The target is the YdaS family helix-turn-helix protein, possibly a single domain of it: MTLDDFLNSKSPKMSHAAFAELIDASQATVSRYLNGDRFPPPETIRKIVSATKGKVTADDLLVGFERAKKAKASESAA
The starting nanobody, numbered sequentially along the chain: QVQLQESGGGLVQPGGSLRLSCAASGSSVSTYLMGWYRQPPGKQREWVATIFSSGFIMYADSVKGRFAISRDNAKNTVYLQMNDLKPEDTAVYYCNALEGVRESWGQGTQVTVSS
Both the structures and the binding effects described here were computed, not measured at the bench.

The first mutation was Phe52Leu, in CDR2 of the binder. Its predicted effect on target engagement was a reduction relative to the current lead, which at this point was the starting nanobody. Phe52 lay against the target's Phe39, Ala58 and Leu62, a greasy patch between a loop and a helix. The leucine variant gave no reliable placement, so its own contacts can't be read. Leucine is still hydrophobic but lacks the aromatic ring, and that loss of flat surface may be what hurt. The starting nanobody stayed in the lead.

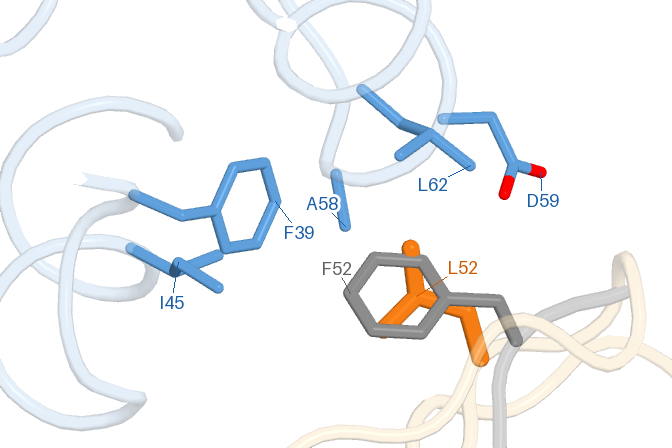
Close-up of Phe52Leu, with the old side chain in gray, the new one in orange and the target's Phe39, Ile45, Ala58, Asp59 and Leu62 in blue. The close-ups each come from a single predicted structure, whose polar contacts are dashed; the discussion ignores those that don't recur across predictions.

The next change to the binder was Ser54Arg, also in CDR2, and the predicted outcome for binding was essentially no change. Ser54 had only grazed the target's Asp59 and Leu62. Arg54 settled against Asp59, where a positive charge beside a negative one should be welcome. The gain was perhaps offset by the cost of ordering a long, flexible side chain. The current lead was kept.

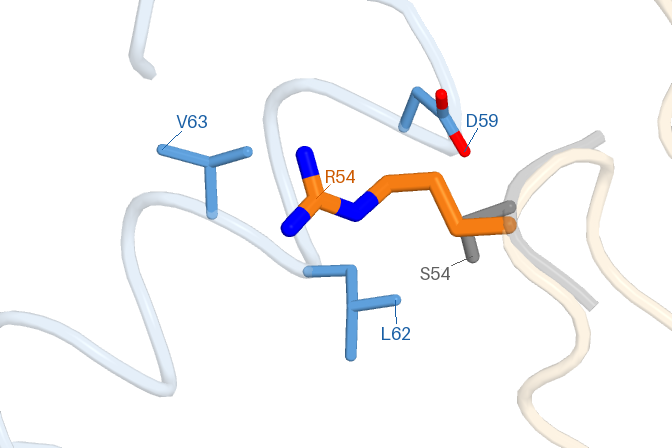
Close-up of Ser54Arg beside the target's Asp59, Leu62 and Val63.

With Leu98Ile, in CDR3, the interface was predicted to be less stable than before. Leu98 made only marginal contact with the target's Arg46 and Val49, and no dependable model of the isoleucine version emerged. The two side chains are equally greasy and equal in size, differing only in where they branch, so the contacts don't really explain the decline. The lead did not change.

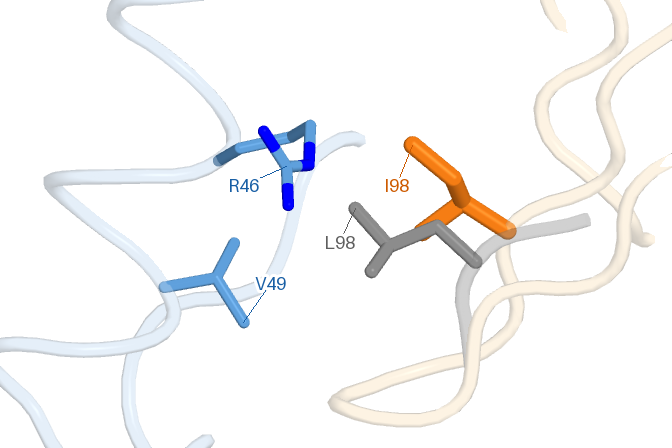
Close-up of Leu98Ile beside the target's Arg46 and Val49.

Leu33Trp, in CDR1, was predicted to reduce target engagement relative to the current lead. Leu33 rested on the target's Ala58, a small helix residue. The tryptophan candidate could not be placed with confidence; its much larger side chain may simply have been too bulky for the space. Leu33 was retained.

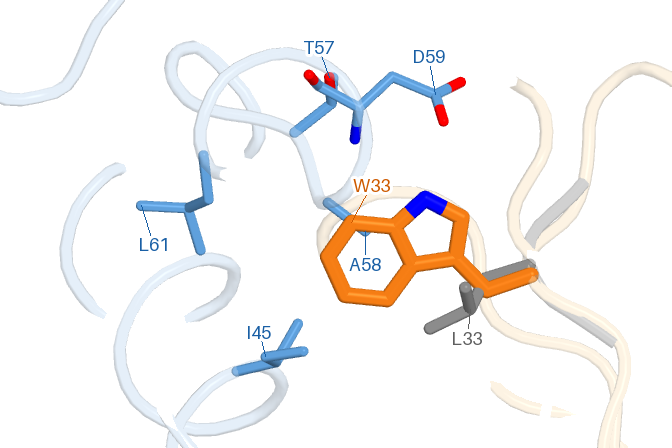
Close-up of Leu33Trp, laid onto the earlier design's pose, with the target's Ile45, Thr57, Ala58, Asp59 and Leu61.

Position 52 then came up again, this time as Phe52Tyr, and the predicted outcome for binding was a decline. The mutation keeps the ring that met the target's Phe39, Ala58 and Leu62 but adds a hydroxyl. Again the model did not settle on a clear arrangement. A polar group facing a largely nonpolar patch is a plausible cost. The starting nanobody remained the lead.

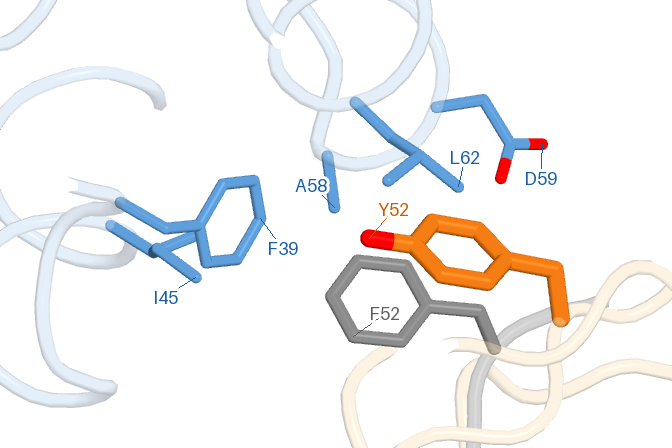
Close-up of Phe52Tyr beside the target's Phe39, Ile45, Ala58, Asp59 and Leu62.

After Phe56Ile, at another CDR2 position, the interface was modelled as less stable. Phe56 sat against the target's Leu62, and the isoleucine version yielded no pose worth interpreting. Isoleucine is hydrophobic too, so greasiness alone was apparently not enough; the missing aromatic ring may matter. The mutation was not carried forward.

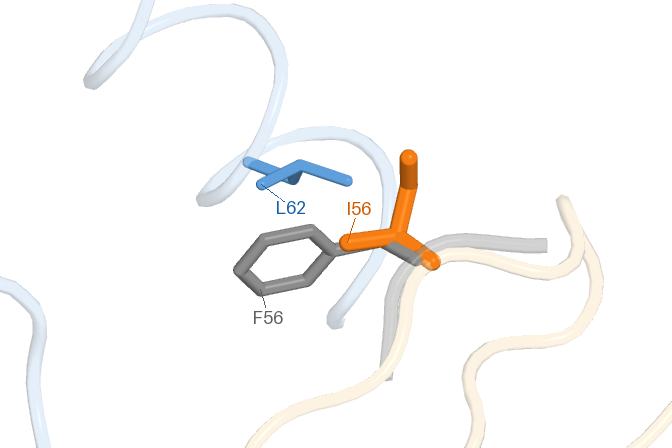
Close-up of Phe56Ile beside the target's Leu62.

One candidate combined Tyr32Leu in CDR1, Phe52Met in CDR2 and Glu103Gln in CDR3. Its predicted target engagement was comparable to that of the current lead. Residue 32 had no steady contact with the target before or after. Met52 kept all three of phenylalanine's partners, Phe39, Ala58 and Leu62. Gln103 gave up the salt bridge that Glu103 made with the target's Arg46, but stayed against that residue and hydrogen-bonded to it. Elsewhere, Met58 reached the target's Pro42 and Leu98 reached Arg46, while Leu33 came away from Ala58. These gains and losses may have balanced, though the three mutations can't be judged separately. None was adopted.

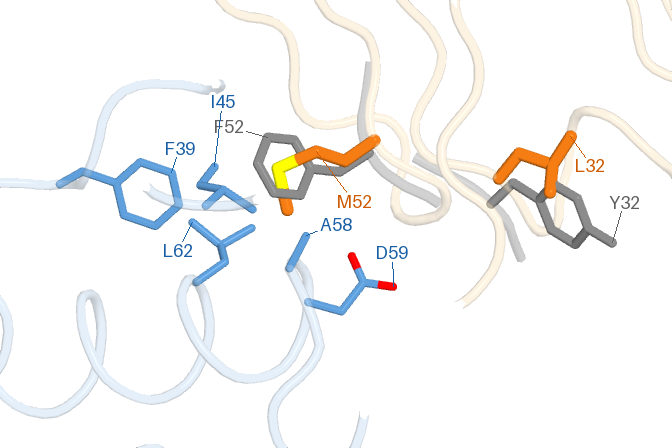
Close-up of Phe52Met and Tyr32Leu, with the target's Phe39, Ile45, Ala58, Asp59 and Leu62.

Ser53Asn, in CDR2, came next, and the predicted outcome for binding was a decline. Ser53 hydrogen-bonded to the target's Asp59. Asparagine can also form hydrogen bonds, but no convincing placement was found for it. Its larger side chain may not have suited the spot. Ser53 stayed.

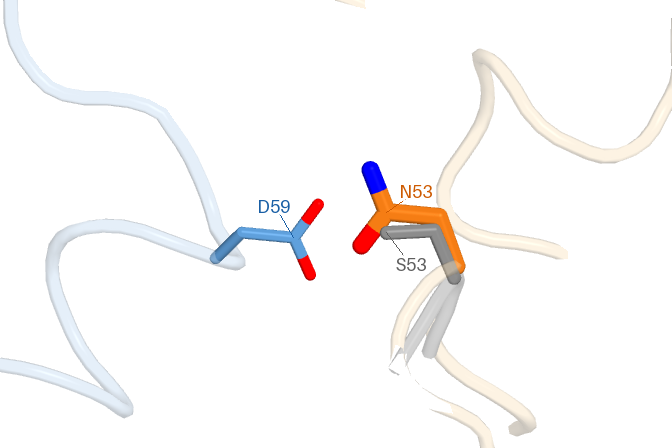
Close-up of Ser53Asn, laid onto the earlier design's pose, with the target's Asp59.

Three CDR3 mutations were then tried together: Asn96Ile, Gly100Ile and Val101Gln. The resulting interface was predicted to be less stable than the current lead's. Asn96 and Gly100 had been peripheral, near the target's Arg46 and Val49 respectively, while Val101 lay against Lys53. The triple mutant gave no clear pose. Replacing a flexible glycine with a bulky isoleucine could well have disturbed the loop, but the set can't be pulled apart. The lead was unchanged.

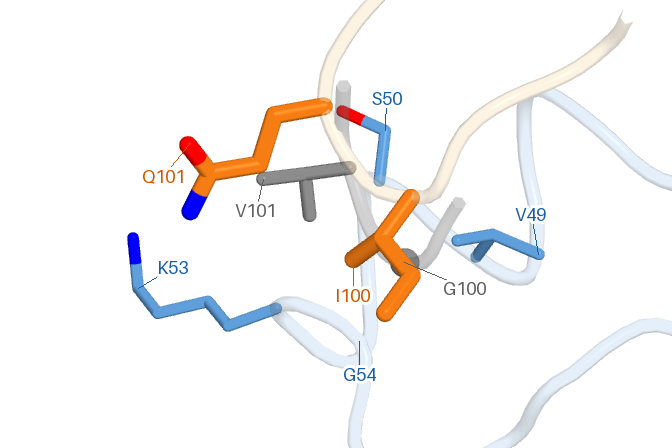
Close-up of Val101Gln and Gly100Ile beside the target's Val49, Ser50, Lys53 and Gly54.

Another triple candidate carried Phe52Met and Met58Trp in CDR2 and Val101Leu in CDR3. Its predicted target engagement was improved relative to the current lead. Met52 kept phenylalanine's partners and added the target's Asp59. Met58 had touched only Phe39; Trp58 covered Phe39, Pro42 and Ile45, and its side chain hydrogen-bonded to the backbone of Pro40. Leu101 moved from Lys53 to Arg46 and Val49. The binder's Trp47 also gained Pro41 and its Phe56 gained Phe65, while Tyr37 lost its contacts with Arg46 and Ser53 its hydrogen bond to Asp59. The broader nonpolar contact probably outweighed those polar losses, but credit belongs to the set. All three mutations were carried forward in the new lead.

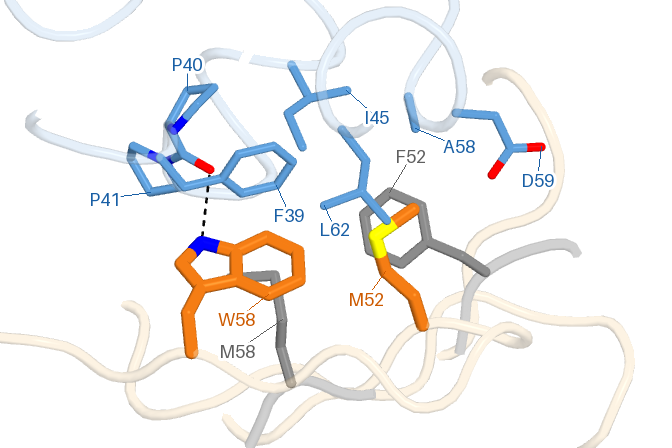
Close-up of Phe52Met and Met58Trp, with the target's Phe39, Pro40, Pro41, Ile45, Ala58, Asp59 and Leu62.

On this new background the binder was changed by Phe56Ser, and the predicted outcome for binding was a large decline. Phe56 now lay against the target's Phe39, Leu62 and Phe65. Serine is small and polar, so it would be expected to leave that greasy surface largely uncovered, and no confident arrangement was recovered. Phe56 was kept.

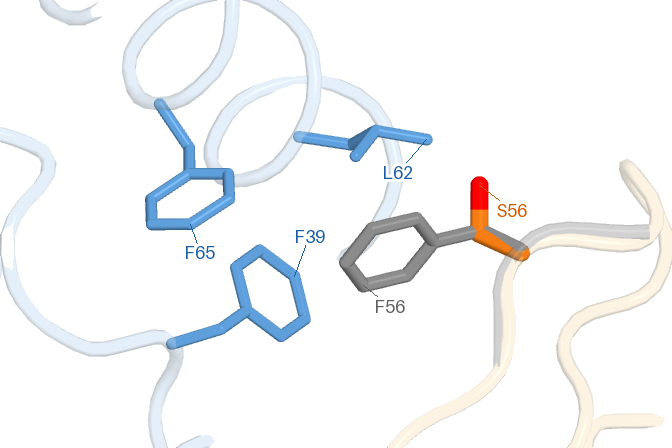
Close-up of Phe56Ser, laid onto the earlier design's pose, with the target's Phe39, Leu62 and Phe65.

Glu103Gln, seen earlier only in company, was now made alone. The interface was predicted to be far more stable. That is surprising at first, because Glu103 formed a salt bridge with the target's Arg46 and Gln103 merely lay against it. In compensation, the backbone of the binder's Leu101 hydrogen-bonded to Arg46, and Leu101 also reached Ser50. Those new contacts may contribute, but they don't obviously account for so large a gain. Gln103 joined the current lead.

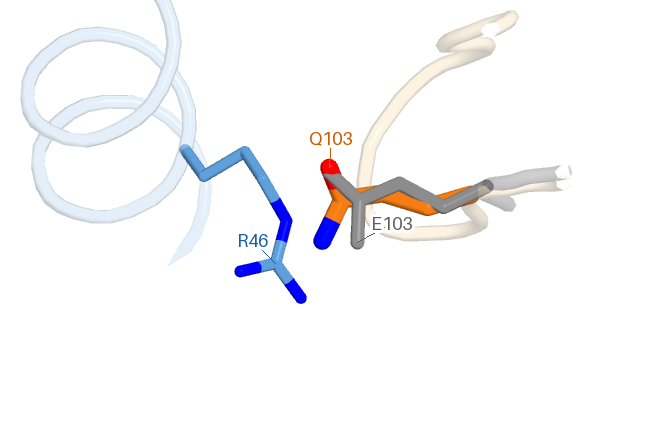
Close-up of Glu103Gln beside the target's Arg46.

Phe56Tyr was predicted to reduce target engagement greatly relative to the current lead. The aromatic ring was preserved, yet no dependable pose was found against the target's Phe39, Leu62 and Phe65. The added hydroxyl is the only chemical difference, and it was probably unwelcome in such nonpolar surroundings. The lead stood.

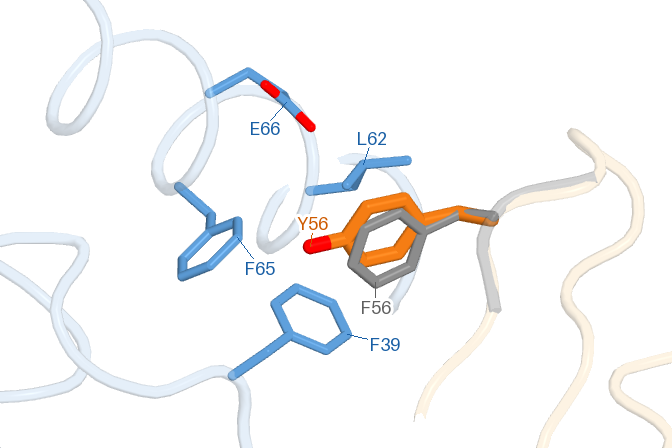
Close-up of Phe56Tyr, laid onto the earlier design's pose, with the target's Phe39, Leu62, Phe65 and Glu66.

At position 98 in CDR3, the mutation was now Leu98His, and the predicted outcome for binding was a decline. His98 stayed against the target's Arg46 and added a hydrogen bond to it, as did Gln103. However, Leu33 lost Ala58, and Leu101 lost both its backbone hydrogen bond to Arg46 and its contact with Ser50. The local polar gain seems not to have repaid the losses around it. Leu98 remained for now.

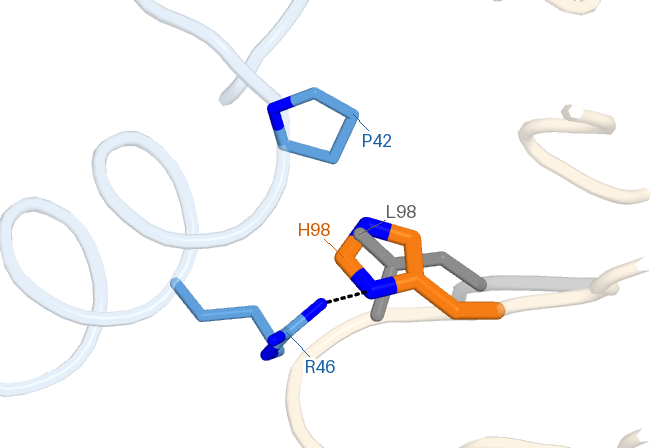
Close-up of Leu98His beside the target's Pro42 and Arg46.

A further candidate combined Met52Leu, Trp58Asp and Leu101Val. Its interface was predicted to be far less stable than the current lead's. Leu52 kept the target's Phe39 and Leu62 but lost Ala58 and Asp59. Asp58 gained a salt bridge with Arg38 at the expense of all of tryptophan's contacts. Val101 kept its backbone hydrogen bond to Arg46 but no longer lay against that residue's side chain. Tyr37 picked up Pro42, and Leu33 lost Ala58. One new charge pair probably couldn't replace so much nonpolar contact, though the share of each mutation is unknown. None was kept.

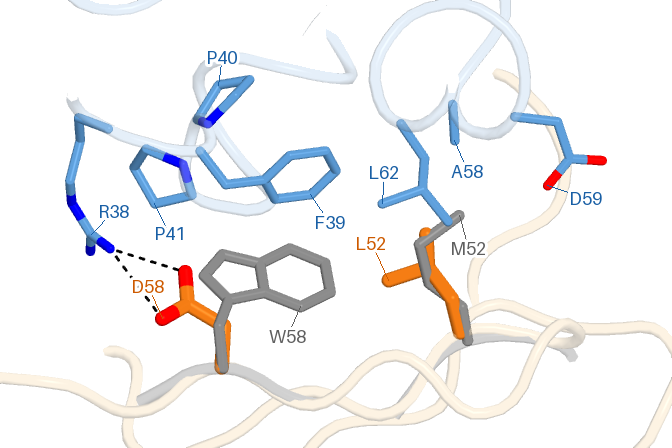
Close-up of Met52Leu and Trp58Asp, with the target's Arg38, Phe39, Pro40, Pro41, Ala58, Asp59 and Leu62.

Leu33Met, in CDR1, left predicted target engagement comparable to that of the current lead. Met33 exchanged Ala58 for the target's Pro42 and Ile45, one nonpolar contact for others, which may be why little changed. Leu33 was retained.

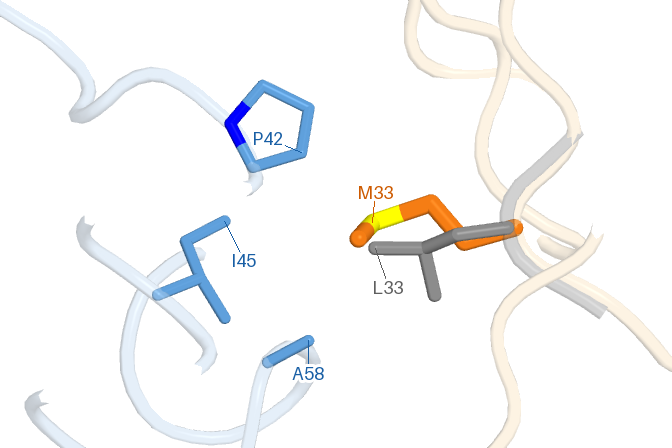
Close-up of Leu33Met beside the target's Pro42, Ile45 and Ala58.

Leu98Gln returned to CDR3, and the predicted outcome for binding was an improvement. Gln98 stayed against the target's Arg46, hydrogen-bonded to it, and also hydrogen-bonded to the backbone of Pro42. Gln103 gained a hydrogen bond to Arg46, while Leu101 lost its backbone one. Unlike the histidine candidate, this one kept Leu33 on Ala58 and Leu101 on Ser50. A polar side chain that serves two partners without upsetting its neighbors is a reasonable explanation. Gln98 entered the lead.

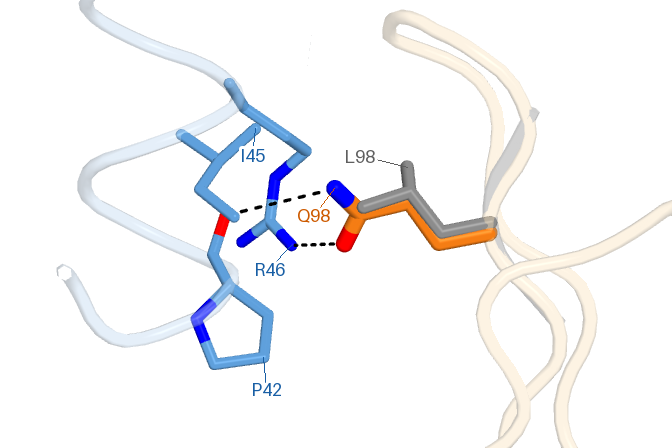
Close-up of Leu98Gln beside the target's Pro42, Ile45 and Arg46.

With Thr50Tyr, in CDR2, the interface was predicted to be far less stable. Thr50 touched the target's Pro42. Tyr50 did more on its own account, meeting Phe39 and Pro42 and hydrogen-bonding to the backbone of Pro40. But Trp58 lost its contact with Pro42 and its hydrogen bond to Pro40, and Leu33 lost Ala58; Tyr37 gained Pro42. The bulky newcomer probably displaced better-placed neighbors. Thr50 stayed.

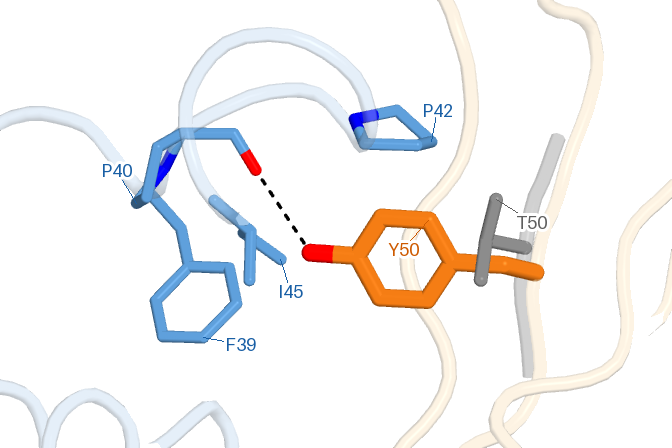
Close-up of Thr50Tyr beside the target's Phe39, Pro40, Pro42 and Ile45.

The best design was therefore the lead with Gln98, which carries Phe52Met, Met58Trp, Leu98Gln, Val101Leu and Glu103Gln and is predicted to bind far better than the starting nanobody: QVQLQESGGGLVQPGGSLRLSCAASGSSVSTYLMGWYRQPPGKQREWVATIMSSGFIWYADSVKGRFAISRDNAKNTVYLQMNDLKPEDTAVYYCNAQEGLRQSWGQGTQVTVSS

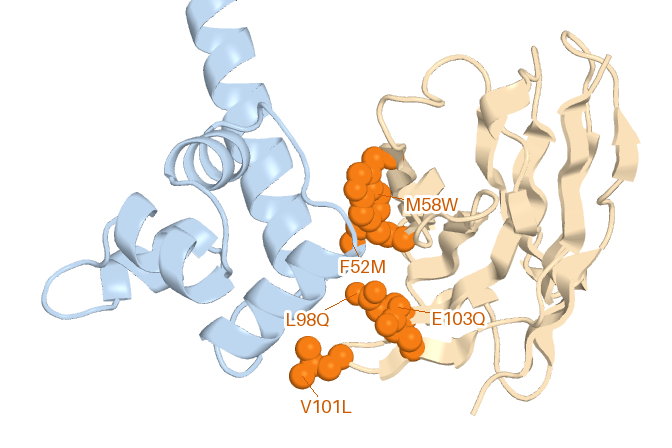
The whole final complex, with the target in pale blue, the binder in pale orange and the side chains that differ from the start as orange spheres.

What the predictions favor for this target is a nonpolar CDR2 surface beside a mostly uncharged, polar-tipped CDR3. The binder's Phe56 is the clearest requirement: it faces the target's Phe39, Leu62 and Phe65, and isoleucine, serine and tyrosine were all predicted to be worse. Position 52 faces Phe39, Ala58, Asp59 and Leu62. Methionine served well there, though only in combinations; leucine and tyrosine each looked worse than phenylalanine when tested alone. Trp58 appears valuable for covering Phe39, Pro42 and Ile45, and aspartate a poor substitute, but both were tested only alongside other mutations.

Around the target's Arg46, the predictions favor glutamine at 103 over glutamate, and glutamine at 98 over leucine, with histidine falling short. An opposite charge was thus not the best answer to this arginine. Leucine at 101 was part of an improvement, but its own contribution was never isolated.

Close to the target's Ala58 and Pro42, modest size is the safer choice. Position 33 tolerated leucine or methionine but not tryptophan, and position 50 did better with threonine than with tyrosine. Ser53 is best left alone, since asparagine was predicted to be worse, although its hydrogen bond to Asp59 was lost in a candidate that improved. The broader lesson is to judge a new side chain by what its neighbors keep as well as by the contacts it makes itself.